Reading an antibody interface on a YdhG-like domain, one substitution at a time

The surface this antibody covers is mixed. Its middle is a sheet face rich in tyrosine, with a few small polar and greasy side chains. Lysines and arginines rim one side, and a helix beside it carries both acidic and basic residues. The target is a YdhG-like domain-containing protein from Bacillales, and the binder is an antibody Fv with a heavy and a light chain. Every structure and every outcome here comes from computation, not from an experiment, so each effect on binding is a prediction.

Target sequence: MLDIFTDTTGYEAKMWGPSIIGFGSYHYKYKTGHEGDAPLVGFSPRKAKISLYLMLDESVREELLPKLGKHTSGKTCVYINKLEDIDIEVLKALINQSIKFLKETYPD
Starting design: VH: QVQLQQSGAELVKPGASVKLSCKASGYDFTESEMQWVKQRPGQGLEWIGEIITDFGFTNYNQKFKGKATLTVDTSSSTAYMQLSSLTSEDSAVYYCANELNRQEYWGQGTTLTVSS VL: DVVMTQTPLSLPVSLGDQASISCRSSQSVDRSNPNNYIHWYLQKPGQSPKLLIYKVSNRASGVPDRFSGSGSGTDFTLKISRVEAEDLGVYFCSQDLLHLYTFGGGTKLEIK

The predicted pose of the binder on its target:
Amino acid sequence: MLDIFTDTTGYEAKMWGPSIIGFGSYHYKYKTGHEGDAPLVGFSPRKAKISLYLMLDESVREELLPKLGKHTSGKTCVYINKLEDIDIEVLKALINQSIKFLKETYPD
Amino acid sequence: QVQLQQSGAELVKPGASVKLSCKASGYDFTESEMQWVKQRPGQGLEWIGEIITDFGFTNYNQKFKGKATLTVDTSSSTAYMQLSSLTSEDSAVYYCANELNRQEYWGQGTTLTVSS
Amino acid sequence: DVVMTQTPLSLPVSLGDQASISCRSSQSVDRSNPNNYIHWYLQKPGQSPKLLIYKVSNRASGVPDRFSGSGSGTDFTLKISRVEAEDLGVYFCSQDLLHLYTFGGGTKLEIK
């Protein structure tokens, strides 16, 4: 997992909080004054699963997530049990689309 | 079958704190992000914040920073929201909600009444 | 302050009427998030909110086709082509920003 993200993104891994291994970063700020920093993509290895931090636009979710293999998805995370359950090329595409989406949404 | 079961109604005095709960069943609790929403009569809905149940990572609406604290207990599949320094403005129905596989699930709501 | 402004606050109708509810975002959807998501919820009396329309115009599962959503920029509309008794309640729009979620003030759809 670490090599897939490093090779796909071109970023070095960085810890975000206690458990997220993140790649790249962006800053968000809204007119309400709500702001912060987040990784472009990341993952958290867990005892029995891997949590993928992927911010995806809806068209990408509709097109690519069904092709990933066995997973559960929340609002911002995609959850897989193991790498063998998924198509690695689809994962790479999802990583790239998440970066593209975030860079377009939060230029800088 | 996904269900979010919230704790019962609370009647508390101003200045106190309260801890509301939201127990999840029918799915893997660590595969979700729990949202919390406030509803006052005539005020509509307000998003309080979210917690990634796997990481305990929180993101708060700026209005509720210092007021609300979101936590989870993964061993009991339960999300918690503590509200501190209660005032009459905190009297509301509070909902927990999540999204799982493009489906939204909402708890039944917990009524909090803050009265002197 | 409310980021999303709904109008009207109350919408009295007769059964069978067409209803239209407007939602205006104070934050430009086009500039802050190109995939900014406007959603619509119905809350019936004594119930939790229920998703009706997601991402401007997509009906949630089980939502009748008499419900439609449209809009762009800062202005969005929910239409009900023929109001039925089960449609009565309070309608909320919401703006789903990646790190912030906001709701409109609500519109009560009620019988004249």

Residues are numbered sequentially along each chain. In each round, substitutions are made on the current lead, the best design so far, and judged against it.

Round 1 starts from the starting design. Heavy Phe55, in CDR-H2, packs against the target's Ile20, Ser44 and Ser51. What happens with F55I, which trades a flat aromatic ring for a smaller, branched aliphatic chain?

Result: the modelled interface improves, and F55I joins the current lead. Ile55 now packs on Ser19, Ile20, Arg46 and Tyr53 of the target, although neighbouring heavy Asp54 loses its salt bridge with Arg46. A likely reason is that a compact nonpolar side chain suits this patch.

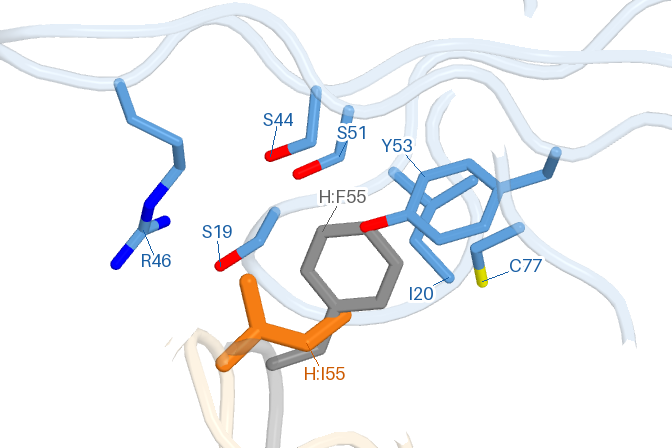
Heavy F55I, with the target's Ser19, Ile20, Ser44, Arg46, Ser51, Tyr53 and Cys77; the old side chain is gray, the new one orange and the target's residues blue. Here and below, any dashes link polar atoms that lie close in one sampled model; some don't hold up in repeat predictions, and the text doesn't count them.

Round 2 pairs two heavy-chain substitutions, E31V and N101L. Glu31, in CDR-H1, has a salt bridge with the target's Lys49, a hydrogen bond to Thr72 and packing on Tyr79. Asn101, in CDR-H3, hydrogen-bonds to the backbone of Ser73. Can greasy side chains stand in for both?

Result: predicted affinity falls sharply, and the lead stays as it is. Val31 touches only Tyr79, and Leu101 finds no lasting partner. The probable cause is lost charge and polarity, but the pair cannot be separated.

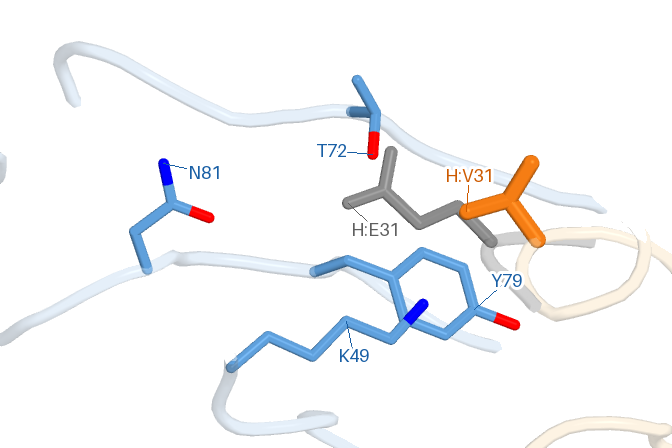
Heavy E31V, with the target's Lys49, Thr72, Tyr79 and Asn81.

Round 3 tries heavy R102H. Arg102, in CDR-H3, forms salt bridges with the target's Glu58 and Glu62. Does histidine, shorter and often uncharged, do the same job?

Result: the design ranks worse and is dropped. His102 holds no steady contact with the target, plausibly because it offers the two acids less reach and less positive charge.

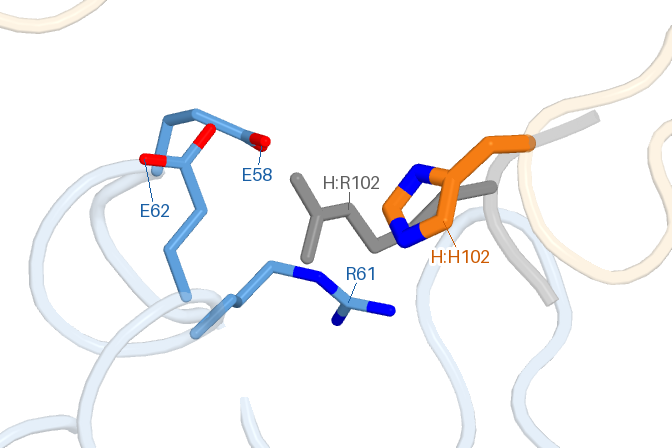
Heavy R102H, with the target's Glu58, Arg61 and Glu62.

Round 4 returns to heavy position 31 with E31W alone. Glu31 still has its salt bridge with Lys49 and its hydrogen bond to Thr72. What does a large aromatic side chain do here?

Result: computed binding is essentially unchanged, so the lead stands. Trp31 packs on the target's Lys49, Thr72, Tyr79, Ile80 and Asn81. Its broad contact may roughly repay the lost charge pairing, something the much smaller valine could not offer.

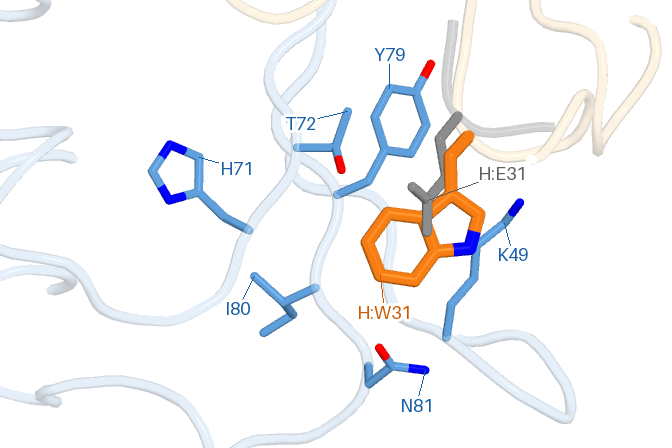
Heavy E31W, with the target's Lys49, His71, Thr72, Tyr79, Ile80 and Asn81.

Round 5 combines heavy N101S with light Y37L. Asn101 bonds to Ser73 through both its side chain and its backbone. Light Tyr37, in CDR-L1, packs on the target's Glu58 and hydrogen-bonds to its backbone. Is a shorter polar group enough at one site, and a plain aliphatic one at the other?

Result: the pair is disfavored by the calculation, and neither change is kept. Ser101 retains only the backbone-to-backbone bond with Ser73, while Leu37 has no steady contact. Lost hydrogen bonding probably contributes, though the blame cannot be divided.

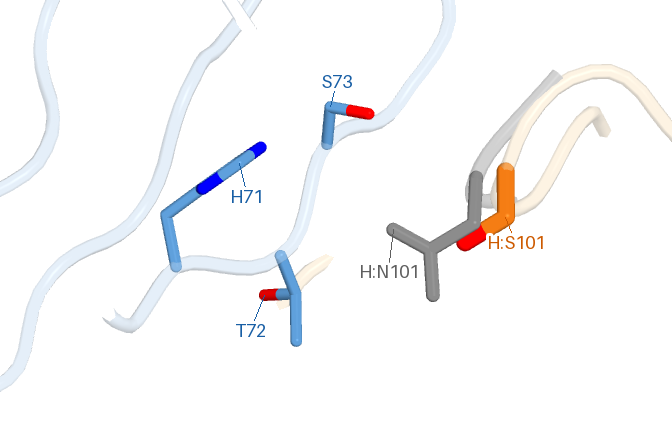
Heavy N101S, with the target's His71, Thr72 and Ser73.

Round 6 tests light K55P. Lys55, in CDR-L2, packs on the target's Glu58 in the current lead. What follows when a long, charged side chain gives way to a compact, rigid one?

Result: the design ranks better, and K55P is carried forward beside F55I. Pro55 itself makes no steady contact, but neighbouring light Tyr54 now packs on Glu58. Proline may steady the loop; the contacts alone do not prove it.

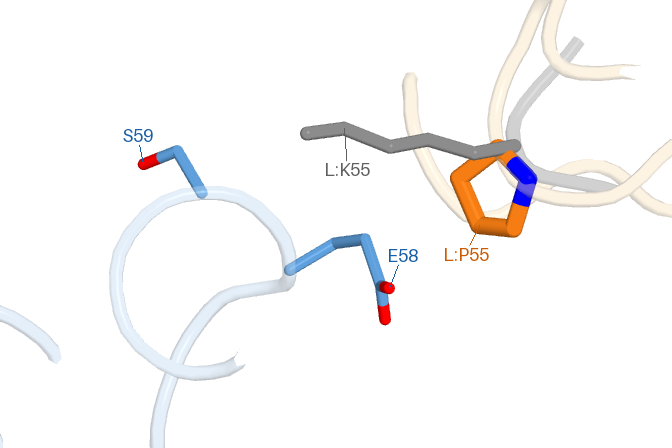
Light K55P, with the target's Glu58 and Ser59.

Round 7 asks about light R31L. Arg31, in CDR-L1, only grazes the target near Glu104, Thr105, Tyr106 and Pro107. Does it matter if its charge disappears?

Result: predicted affinity hardly moves, and the lead is kept. Leu31 makes no steady contact, which fits a position at the margin of the interface.

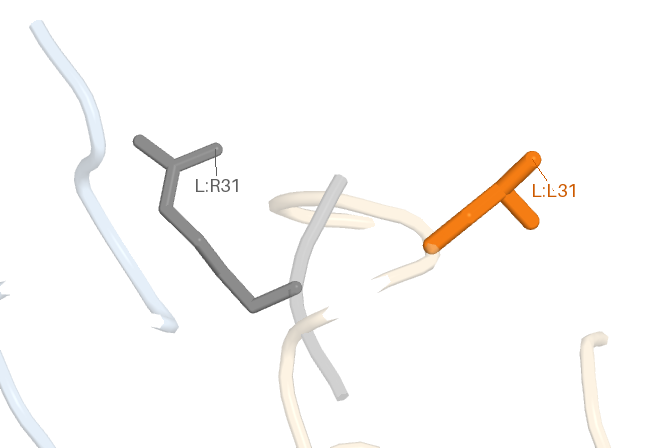
Light R31L, with the old binder laid onto the new pose; no target residue is close enough to be drawn.

Round 8 joins heavy R102G to light Y101S. Arg102 has a salt bridge with Glu58 and packs on Arg61 and Glu62; light Tyr101, in CDR-L3, packs on the target's Lys75. How does the interface fare when both side chains are cut back?

Result: the modelled interface deteriorates badly, and the lead remains. Neither Gly102 nor Ser101 holds a steady contact, and heavy Glu99 loses its salt bridges with Arg61 and Lys75. Missing side-chain contact is the likely reason, with no way to weigh the two sites.

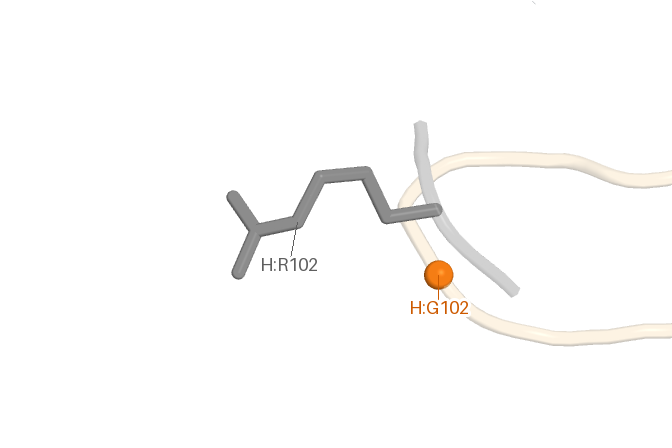
Heavy R102G, with the old binder laid onto the new pose; no target residue is close enough to be drawn.

Round 9 makes two light-chain substitutions, Y37W and D96N. Tyr37 packs on the target's Phe101 in this lead, and Asp96, in CDR-L3, forms a salt bridge with Lys75. Does a bigger ring help, and does Asp96 need its charge?

Result: computed binding goes down, and both are set aside. Trp37 still packs on Phe101, but Asn96 has no steady contact. Losing a negative charge opposite Lys75 is a reasonable suspect, though tryptophan may share the blame.

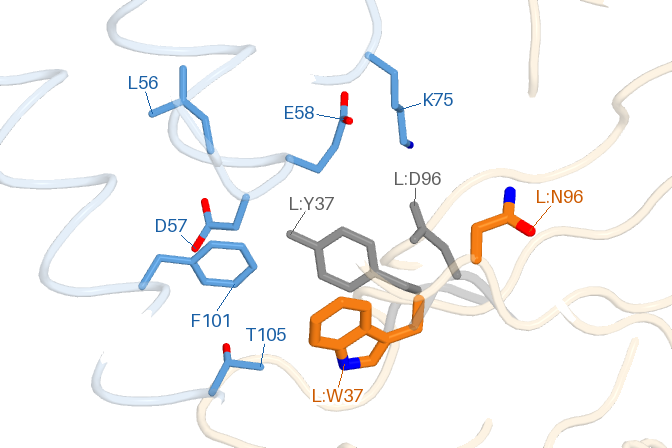
Light Y37W and D96N, with the target's Leu56, Asp57, Glu58, Lys75, Phe101 and Thr105.

Round 10 is light N33S. Asn33, in CDR-L1, has no steady contact with the target in the current lead. Does trimming it change anything?

Result: the ranking is about level, so the lead stays. Ser33 makes no steady contact either, consistent with a site that carries little of the interface.

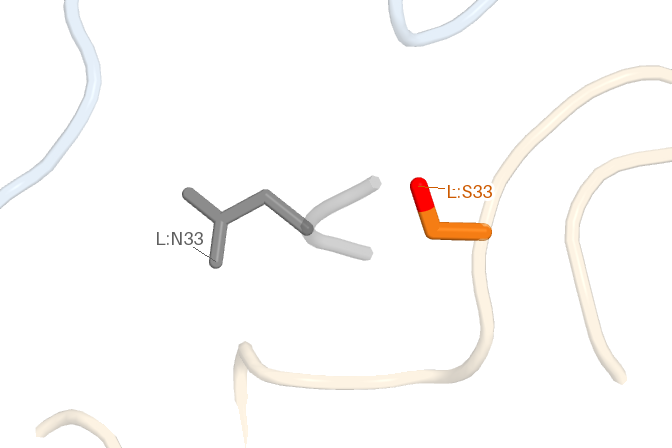
Light N33S, with the old binder laid onto the new pose; no target residue is close enough to be drawn.

Round 11 couples heavy E33I with light L98Q. Glu33, in CDR-H1, packs on the target's Gly74, Lys75 and Cys77 and hydrogen-bonds to the backbone of Lys75, Thr76 and Cys77. Light Leu98, in CDR-L3, packs on Phe101 and Tyr106. What if the polar site turns greasy and the greasy site polar?

Result: the design ranks far worse and is rejected. Ile33 keeps only Cys77, while Gln98 bonds to Tyr26 and packs on Met55. Both swaps seem mismatched to their surroundings, but their shares are unknown.

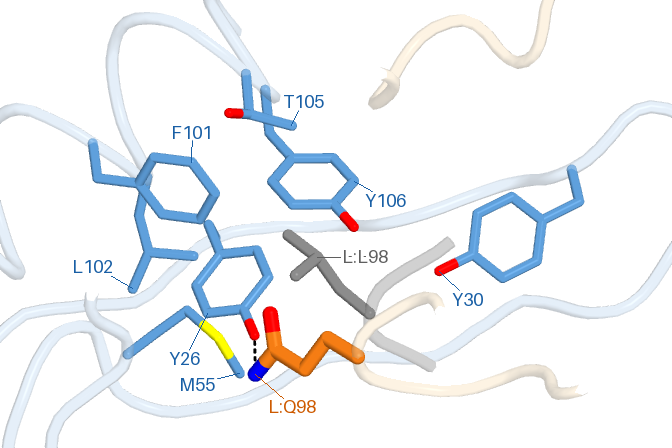
Light L98Q, with the target's Tyr26, Tyr30, Met55, Phe101, Leu102, Thr105 and Tyr106.

Round 12 isolates the first of those sites with heavy E33A. Glu33 has the same backbone hydrogen bonds as before. How much depends on its side chain?

Result: predicted affinity falls, and Glu33 stays. Ala33 has no steady contact, and it cannot make the side-chain hydrogen bonds that glutamate makes, which probably explains the drop.

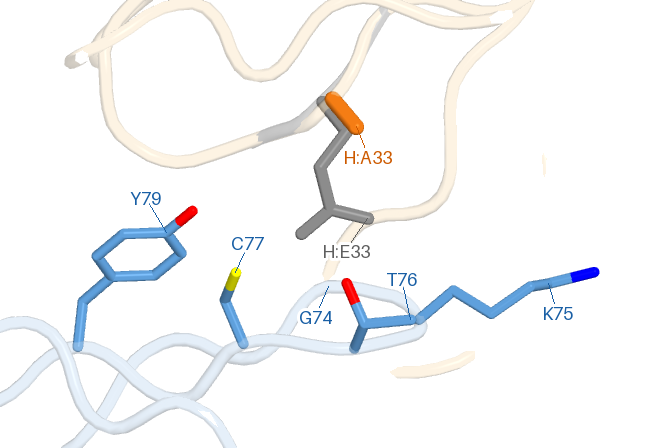
Heavy E33A, with the target's Gly74, Lys75, Thr76, Cys77 and Tyr79.

Round 13 tries light L100Q. Leu100, in CDR-L3, packs on the target's Tyr30. Could a polar side chain of similar length serve there?

Result: it is strongly disfavored by the calculation, and the lead is unchanged. Gln100 has no steady contact. Glutamine's polar end is probably a poor match for a spot where leucine packs against an aromatic ring.

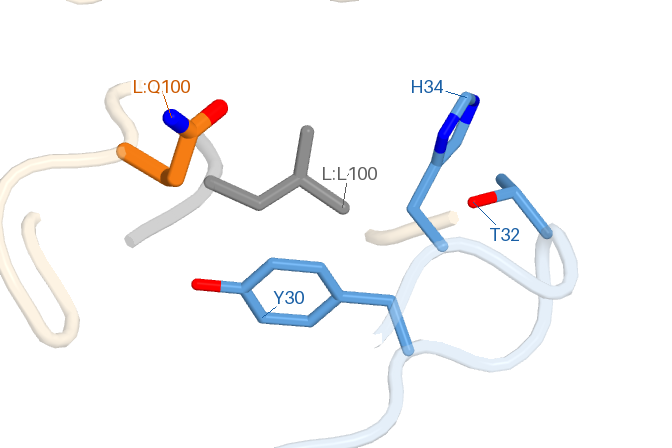
Light L100Q, with the target's Tyr30, Thr32 and His34.

Round 14 brings heavy T30E and D54S together. Thr30, in CDR-H1, just brushes Lys49 and Tyr79. Asp54, in CDR-H2, hydrogen-bonds to Ser51 and, through its backbone, to Arg46. What happens when an acid appears at one site and disappears from the other?

Result: the modelled interface improves, and both join F55I and K55P in the current lead. Glu30 forms a salt bridge with Arg46; Ser54 keeps the bond to Ser51, and its backbone bonds to Ser19, Ser44 and Arg46. The new charge pairing may help, but the gain belongs to the pair.

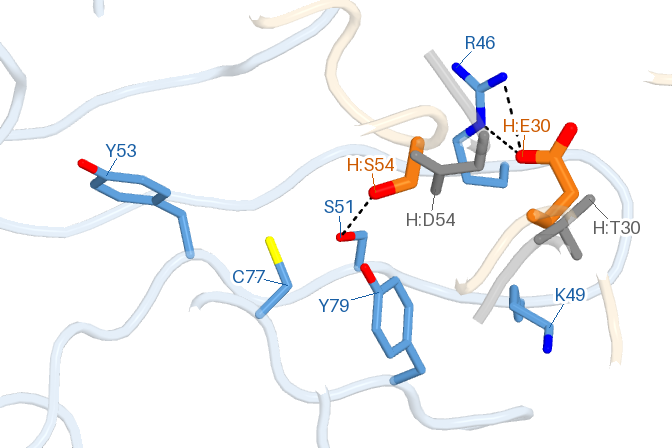
Heavy D54S and T30E, with the target's Arg46, Lys49, Ser51, Tyr53, Cys77 and Tyr79.

Round 15 is light D30E. Asp30, in CDR-L1, has no steady contact with the target. Does one extra carbon, with the charge unchanged, make a difference?

Result: the design ranks worse and is not kept. Glu30 of the light chain touches nothing steadily either. Some heavy-chain contacts shift, but they do not clearly explain the drop.

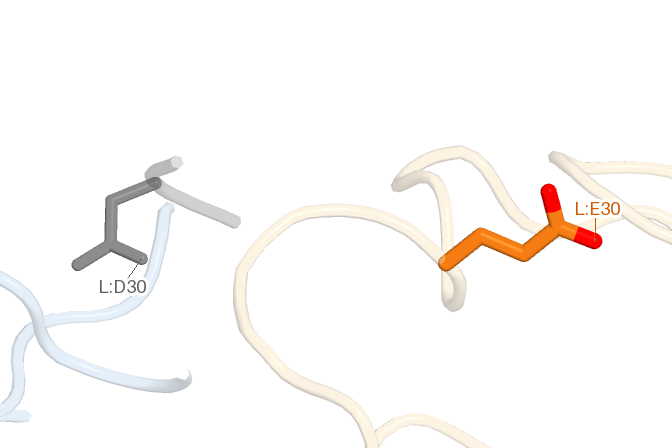
Light D30E, with the old binder laid onto the new pose; no target residue is close enough to be drawn.

Round 16 is heavy Q35E. Gln35, in CDR-H1, lies at the edge of contact with the target's Lys75. Does a negative charge improve on the neutral amide?

Result: computed binding goes down, and Gln35 remains. Glu35 makes the same faint contact with Lys75. Opposite charges might have been expected to help, and the contacts do not show why they don't.

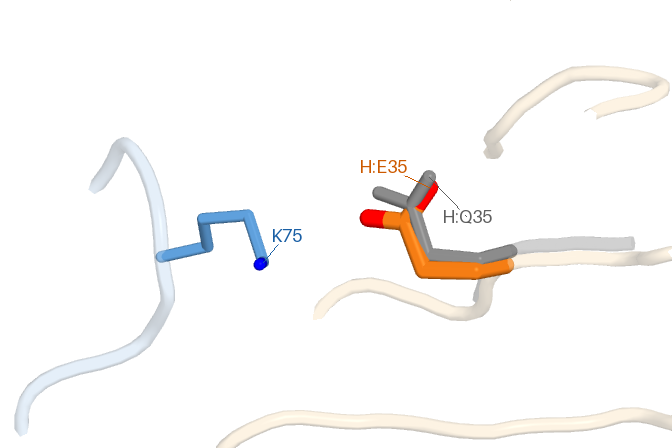
Heavy Q35E, with the target's Lys75.

The best design overall is therefore the lead from round 14, carrying heavy T30E, D54S and F55I and light K55P. It is predicted to be far better than the starting design.

Final design: VH: QVQLQQSGAELVKPGASVKLSCKASGYDFEESEMQWVKQRPGQGLEWIGEIITSIGFTNYNQKFKGKATLTVDTSSSTAYMQLSSLTSEDSAVYYCANELNRQEYWGQGTTLTVSS VL: DVVMTQTPLSLPVSLGDQASISCRSSQSVDRSNPNNYIHWYLQKPGQSPKLLIYPVSNRASGVPDRFSGSGSGTDFTLKISRVEAEDLGVYFCSQDLLHLYTFGGGTKLEIK

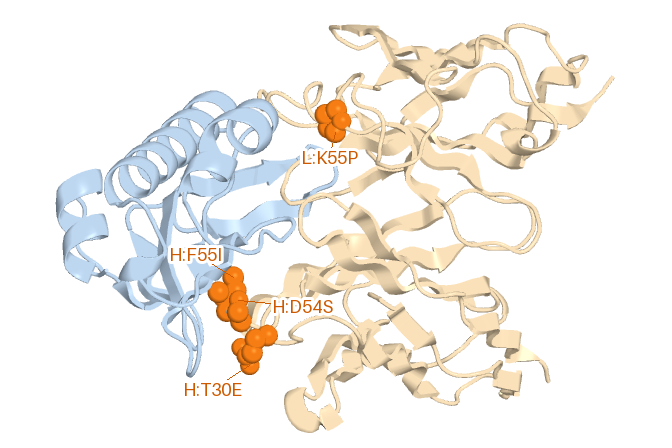
The whole final complex, target pale blue and binder pale orange, with the side chains that differ from the start as orange spheres.

What does this target want from a binder? The predictions favor acidic side chains facing its basic rim. Heavy Glu33 has the clearest support, since alanine alone costs affinity there. Heavy Glu31 pairs with Lys49, though tryptophan does about as well. Heavy Glu30 reaches Arg46, in a gain shared with Ser54. Light Asp96 pairs with Lys75, but its value is tested only alongside another change.

Near Glu58 and Glu62, heavy position 102 favors a long, positively charged arginine; histidine alone ranks worse. Heavy Asn101, bonded to Ser73, looks worth keeping, though it was never changed on its own.

Greasy contacts matter too. Light Leu100 should stay nonpolar against Tyr30, and light Leu98 probably should against Phe101 and Tyr106. Isoleucine is favored over phenylalanine at heavy 55, beside Ile20 and Tyr53. Light 55 favors proline over lysine, while light 31 and 33 tolerate change.

The things to avoid are stripping charge from heavy 33 or 102, placing a polar group at light 100, and assuming that an added acid near a lysine must help: heavy Q35E is predicted to do the opposite.